The target is Gin, an inhibitor of the sigma factor Sigma-G, from Thermoanaerobacteraceae. The site on it combines helical surface with a short loop, and the binder is a nanobody.

Target sequence, possibly one domain of the protein: MVLHMESIATKRKCFICEQQSEDGIEVLGKFLCTNCQQKLINLSPFDEGYDFYRQKMIDIWEGYMRDIKYENRI

Starting nanobody: QVQLVESGGGLVQAGGSLRLSCVVSGSISNIFLMGWYRQAPGKQRELVAAITIFGKISYVDSVKGRFTISKDNAKKTVYLQMNSLKPEDTADYFCNLEYYGSGYSEVWGQGTQVTVSS

Predicted structure:
Amino acid sequence: MVLHMESIATKRKCFICEQQSEDGIEVLGKFLCTNCQQKLINLSPFDEGYDFYRQKMIDIWEGYMRDIKYENRI
Amino acid sequence: QVQLVESGGGLVQAGGSLRLSCVVSGSISNIFLMGWYRQAPGKQRELVAAITIFGKISYVDSVKGRFTISKDNAKKTVYLQMNSLKPEDTADYFCNLEYYGSGYSEVWGQGTQVTVSS
């Protein structure tokens, strides 16, 4: 029996664009697709849309810190 | 508590150079943006140069090729090298950090004045 990457690939929703993708990484427990990863790497505070990406990063950091705090209490 | 202290401002003739320093004190975890802003009398504060969380460096068009932002993590210092200064660069220059501690935070220095005479 041969396992195919196609048959076990899992699509996940990107925390920035909310699109399903197989290609990406995990950041603080959230999925980040490759396209949005490239946008973040190249993001400038002078770009239109900077505040949107900044707020998305703030949101997952706050969620992550809340999750760590809850786990440490239990 | 995070504090920023700018230095290196002064009076310089057009065509001259200055190097601004911003020393970061206190405990910080994750920096989203390190930036230099400026404010001329009667004008809104404007972003001049920034280093974002993933290391991308950006400049306002009016200073491209003349100003260089850099950092020294060991000294916890952000620099702005300003070359080919023009009278239009005259302003109070402020260092700014956006970072995540117990929550999202933004901190400003007190500013350092740069005056460029013609």

Every structure and outcome here reflects a computational view of the interface, and none is a lab measurement. Numbering runs sequentially along each chain, without an antibody scheme.

At the start, the nanobody's CDR2 and nearby framework cover the target from L40 to F46. CDR1 and CDR3 meet the target helix running through R54 to M65, where binder E98 forms a salt bridge with target R54.

The first step is Y100F+G103L, in CDR3. Y100 lies against target W61, E62 and M65, while G103 has no steady partner. In this variant, the binder's predicted hold on the target is stronger, and it becomes the running best. F100 settles against target M57, I58 and W61, L103 reaches target E62, and the backbone of binder G101 hydrogen-bonds to target W61. Losing the hydroxyl may let the ring sit on a greasier patch, though either swap could supply the gain.

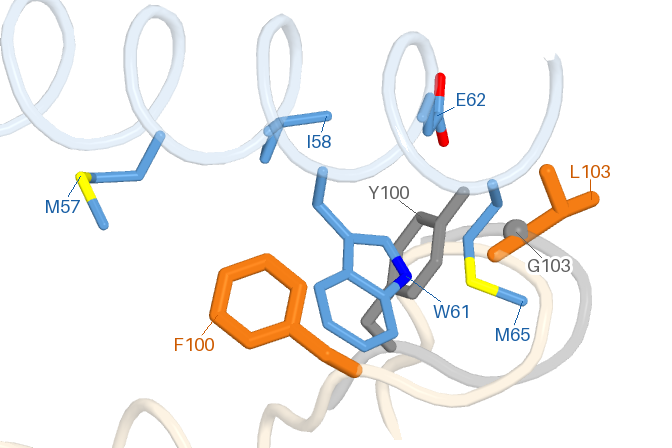
Y100F+G103L beside target M57, I58, W61, E62 and M65, with old side chains in gray, new ones in orange and target residues in blue. These views use one predicted model apiece and draw its polar contacts as dashes; some don't hold up in repeat predictions, and the text doesn't count them.

Next comes L33Y+Y59N. L33, in CDR1, rests on target P45, and Y59, in CDR2, only grazes target F46. Relative to the running best, the pair is predicted to bind worse, and it is dropped. Both new residues keep those same contacts, but binder F32 loses its touch on target Y50. The bulkier Y33 may be nudging its neighbor, although Y59N could also matter.

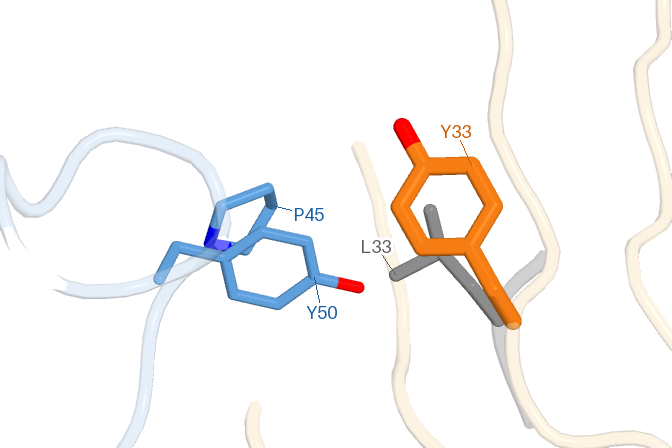
L33Y with target P45 and Y50.

F32L+F54Y changes two rings: F32 in CDR1, which now meets target Y50, R54 and M57, and F54 in CDR2, which covers target L40 and I41. So here's the deal with this variant: it is expected to bind about the same, and the running best stands. L32 keeps target R54 and M57 but not Y50, and Y54 covers the same pair as before. Binder T52 and I53 pick up contacts, perhaps offsetting what the smaller leucine gives up.

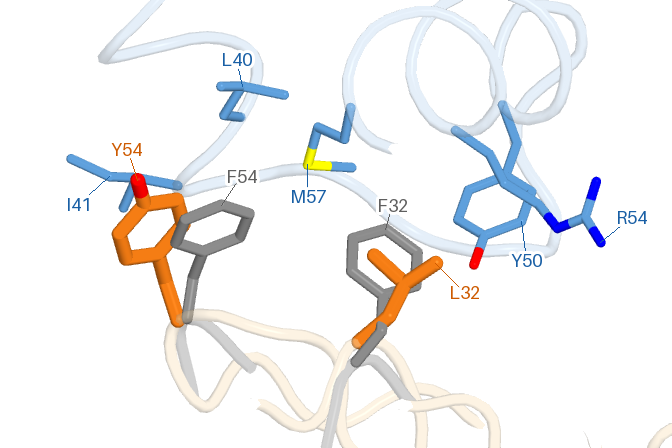
F32L+F54Y with target L40, I41, Y50, R54 and M57.

S58K replaces a CDR2 serine that hydrogen-bonds to target S44 and touches target F46. Engineered into the running best, the swap preserves predicted binding, and it is not carried forward. K58 loses the hydrogen bond but lies along both residues, so that bond looks dispensable, at least when a long side chain supplies other contact.

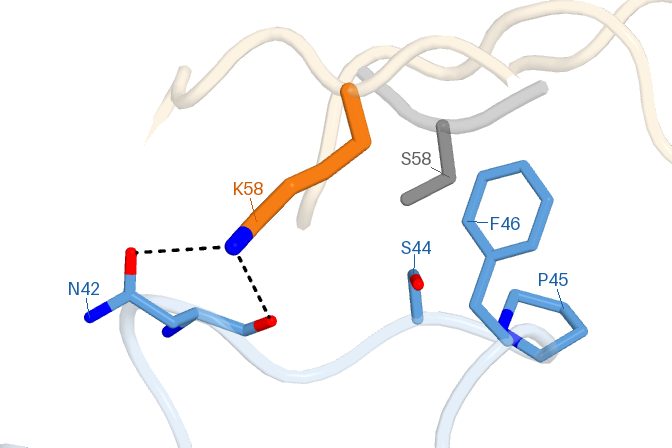
S58K with target N42, S44, P45 and F46.

F100K puts a lysine where the CDR3 ring meets target M57, I58 and W61. In the F100K variant, the modelled hold on the target is far weaker, so F100 stays. K100 touches target W61 and E62 and leaves M57 and I58, while binder L103 comes off target E62. The likely trouble is that a charged group is costly to bury on this hydrophobic patch.

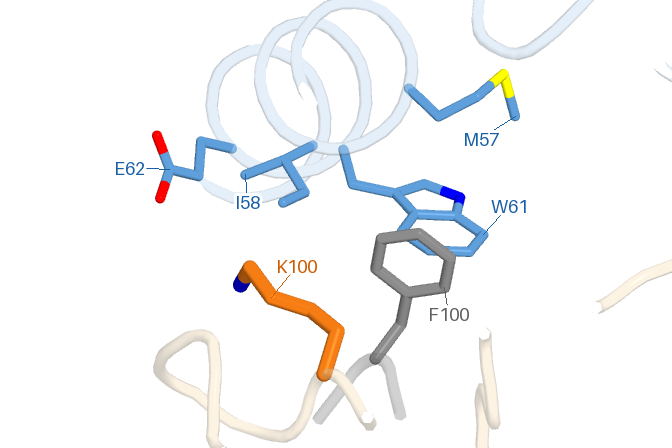
F100K with target M57, I58, W61 and E62.

F32W enlarges the CDR1 ring that sits against target Y50, R54 and M57. Relative to the running best, F32W is predicted to bind better, and it is kept. W32 holds those partners, extends to target L43 and hydrogen-bonds to target Y50. The indole probably fills the space between loop and helix more fully, and it offers an NH that phenylalanine lacks.

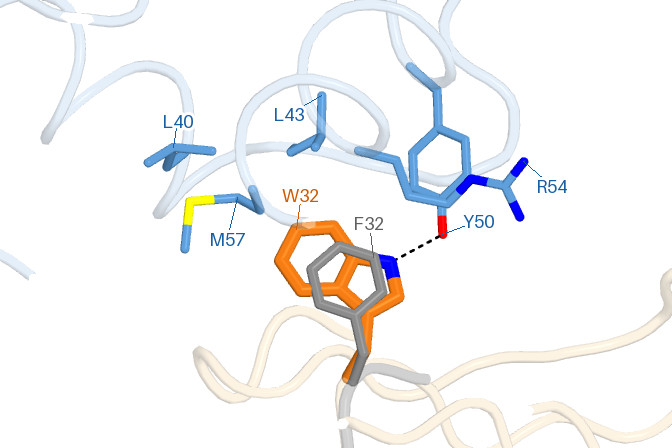
F32W with target L40, L43, Y50, R54 and M57.

The next step is F54R+S102R. Binder F54 covers target L40 and I41, while S102, in CDR3, just brushes target W61 and M65. The verdict on this variant is weaker computed binding, and it is set aside. The arginine at binder position 54 only skims target I41, and R102 stays as peripheral as the serine. Uncovering the aliphatic pair seems the likelier cost, though the swaps are not separated.

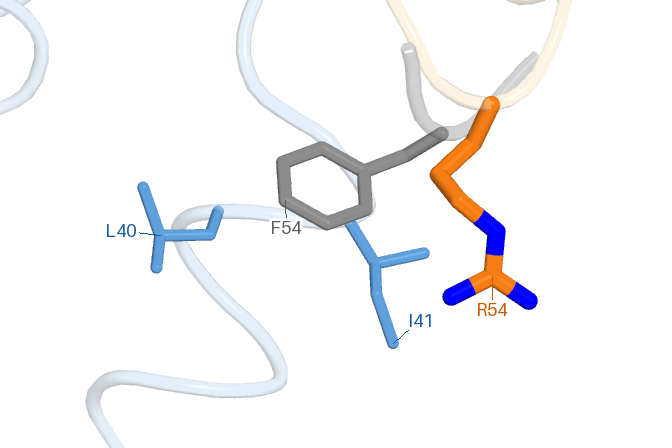
F54R with target L40 and I41.

T52Y+L103Y introduces two tyrosines. T52, in CDR2, is in marginal contact with target L43 and P45, and L103 leans on target E62. Built into the running best, the pair greatly loosens predicted binding and is discarded. Y52 reaches target L40 and L43 and hydrogen-bonds to the L40 backbone, but binder W32 loses target L43 and binder A50 loses target P45. Y103 leaves target E62 and hardly reaches W61. The ring at 52 may make its contacts at its neighbors' expense, with the change at 103 possibly adding to the loss.

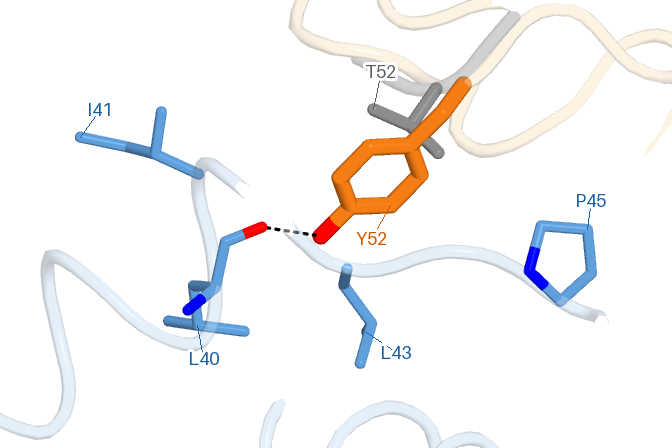
T52Y with target L40, I41, L43 and P45.

E98D shortens the CDR3 acid that pairs with target R54. In this variant, the binder's hold is predicted to be weaker, so E98 remains. D98 still makes the salt bridge, but binder G101, L103 and Y104 lose their links to target W61, E62 and R54, respectively. My reading is that keeping the bridge with a shorter arm pulls the rest of CDR3 out of position.

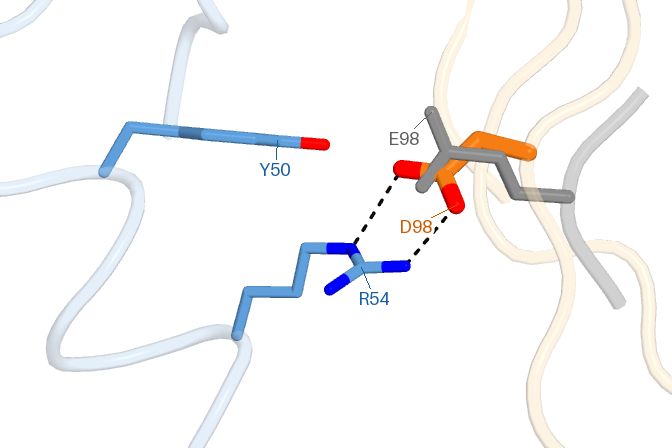
E98D with target Y50 and R54.

L33K+Y104F alters the leucine on target P45 and the CDR3 tyrosine lying against target R54 and I58. Compared with the running best, it is expected to bind worse, and the pair is dropped. K33 still touches target P45, but F104 has no steady contact, binder F100 loses target I58, and binder L103 loses target E62. CDR3 appears to loosen, and this step cannot tell us which swap is responsible.

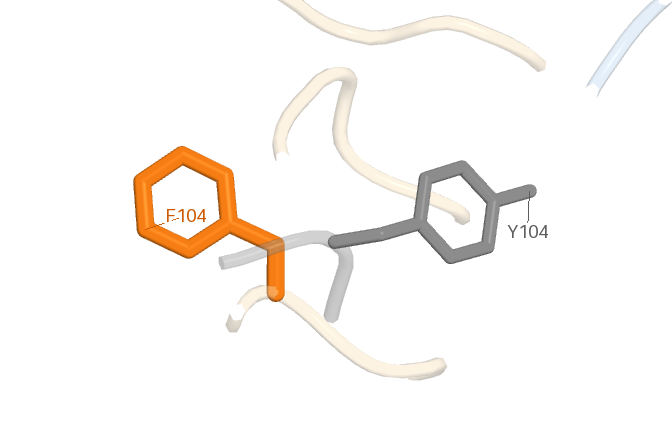
Y104F, with the old binder laid onto the new pose and no target residue near enough to draw.

F100Y+L103G restores the starting residues where F100 meets target M57, I58 and W61 and L103 meets target E62. Here's how this variant comes out: predicted binding is worse, and the running best stands. Y100 keeps target I58 and W61 but misses M57, G103 makes no stable contact, and the hydrogen bond from binder G101 disappears. The F100 and L103 combination thus seems to help with W32 present too.

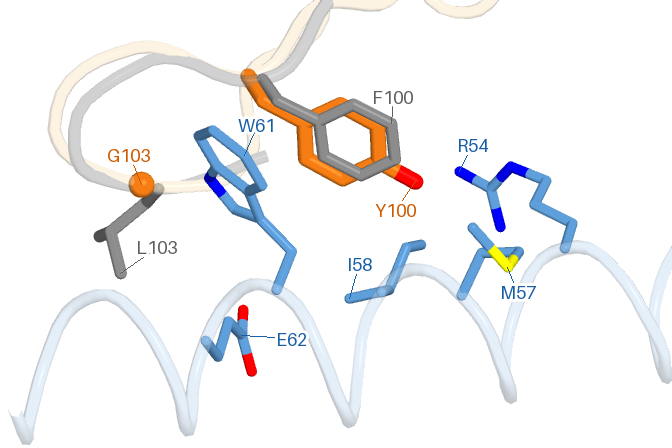
F100Y+L103G with target R54, M57, I58, W61 and E62.

W32I+S58V brings in two branched aliphatics. W32 spans target L43, Y50, R54 and M57, while S58 bonds to target S44 and touches F46. Engineered into the running best, the pair sharply loosens modelled binding and is rejected. I32 retains only a glancing contact with target Y50, and V58 sits on target P45 and F46 without the hydrogen bond. Since S58K loses that bond at no apparent cost, I suspect mostly the missing indole.

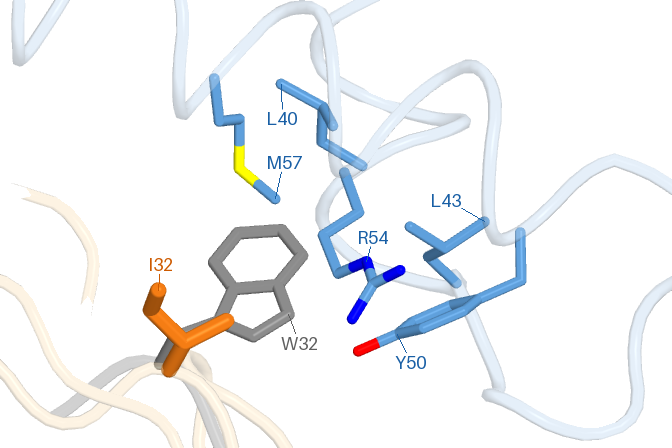
W32I with target L40, L43, Y50, R54 and M57.

F54D+S102Y returns to the ring over target L40 and I41 and the serine at the fringe of target W61 and M65. In this variant, the predicted hold is far weaker, and neither swap is kept. The binder cannot be placed reliably, so contacts offer no explanation. On chemistry alone, a carboxylate would suit that leucine and isoleucine poorly.

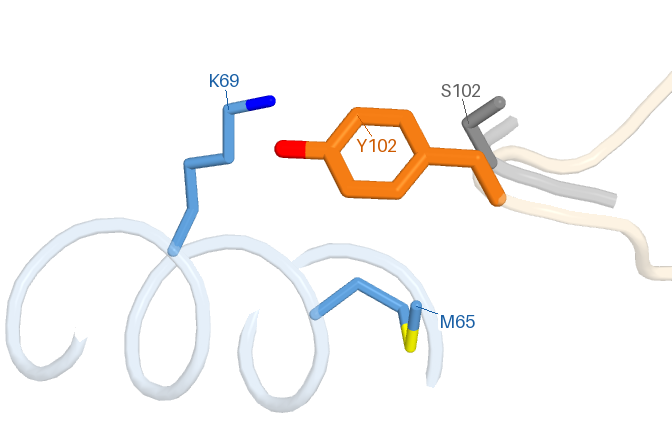
S102Y with target M65 and K69.

T52E puts an acid where the CDR2 threonine lightly touches target L43 and P45. Relative to the running best, it is computed to bind far worse, so T52 stays. E52 now rests on target P45, and binder A50 loses its own contact there, as it does in the Y52 variant. Space is probably tight, and partly burying a charge could add to the penalty.

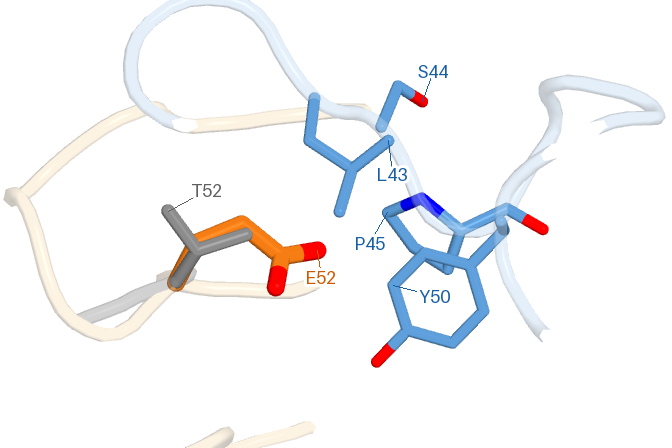
T52E with target L43, S44, P45 and Y50.

L103G+Y104S trims the CDR3 leucine on target E62 and the tyrosine on target R54 and I58. So here's the deal with this pair: it is predicted to bind worse, and it is left behind. Neither small residue makes a lasting contact, and binder G101 loses its hydrogen bond to target W61. The larger side chains likely both cover the helix and brace the loop.

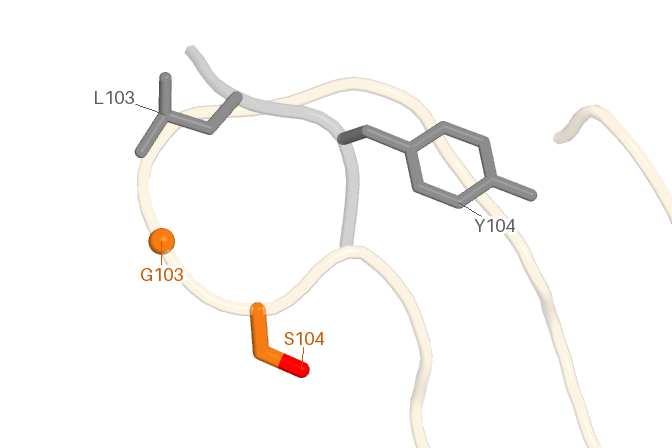
L103G+Y104S, with the old binder laid onto the new pose and no target residue near enough to draw.

F100V puts a smaller hydrophobe in place of the ring on target M57, I58 and W61. Introduced into the running best, it loosens predicted binding and is not kept. V100 touches target I58 and W61 but falls short of M57, while binder L103 and Y104 lose their contacts on the helix. Valine costs less than lysine does in the earlier step, suggesting that the position needs both nonpolar character and reach.

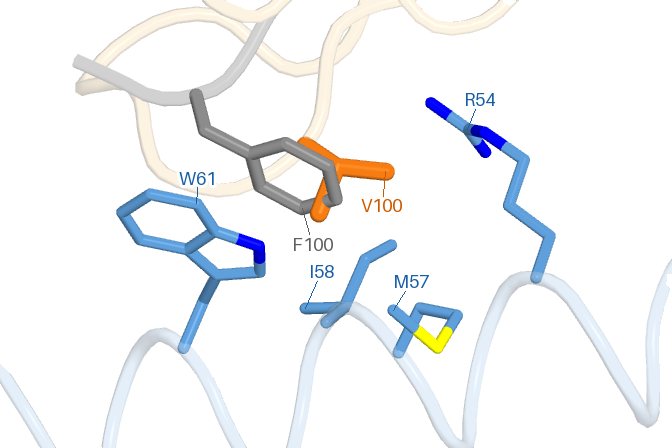
F100V with target R54, M57, I58 and W61.

I53M+Y104F changes a CDR2 isoleucine with no steady target contact, along with the tyrosine on target R54 and I58. In this variant, the binder's predicted hold is stronger, and it becomes the running best. M53 has no steady partner either, while F104 keeps target R54 and I58 and adds a backbone hydrogen bond to target E62. That bond is a plausible source of the gain, but an indirect effect of M53 remains possible. F104 disengages when paired with L33K, so its seating appears to depend on context.

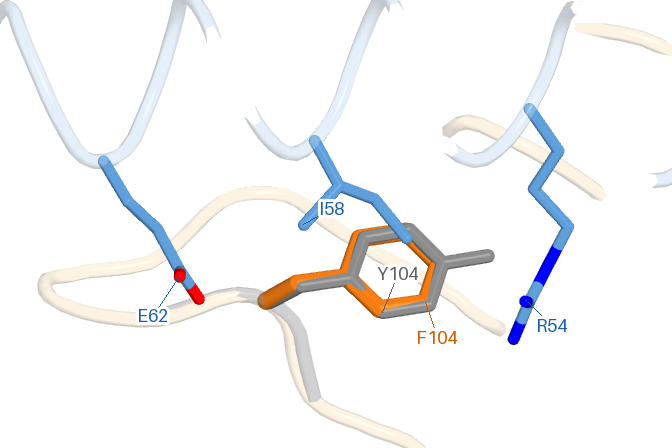
Y104F with target R54, I58 and E62.

The best design overall is therefore F32W+I53M+Y100F+G103L+Y104F. It is predicted to bind far better than the start, and its interface is modelled with confidence.

Final nanobody: QVQLVESGGGLVQAGGSLRLSCVVSGSISNIWLMGWYRQAPGKQRELVAAITMFGKISYVDSVKGRFTISKDNAKKTVYLQMNSLKPEDTADYFCNLEYFGSLFSEVWGQGTQVTVSS

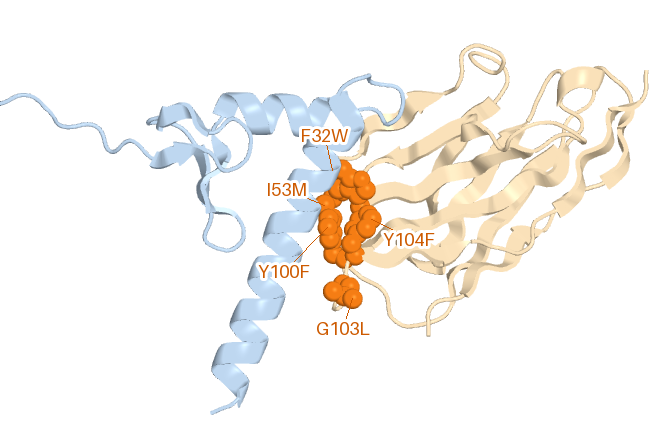
The whole final complex, with the target in pale blue, the binder in pale orange and the side chains that differ from the start as orange spheres.

For this target, the predictions favor a largely hydrophobic, aromatic binding face with a few well-placed polar groups. Single swaps give the clearest evidence. They favor tryptophan at binder position 32, spanning target L43, Y50, R54 and M57; phenylalanine at 100, on target M57, I58 and W61; and glutamate over aspartate at 98, paired with target R54. Paired swaps suggest keeping a ring at binder 54 over target L40 and I41, leucine at 103 against target E62, and a ring at 104 on target R54 and I58.

Along the target loop, binder L33, L47, A50, S58 and V60 together cover target P45 and F46, and position 58 also accepts lysine. The predictions argue against bulk or negative charge at binder 52 and against lysine or a short side chain at 100. With less certainty, they also disfavor charge at binder 54, tyrosine or lysine at 33, and shrinking W32 or the pair at 103 and 104. Throughout, they tend to favor new contacts that leave the neighboring ones in place.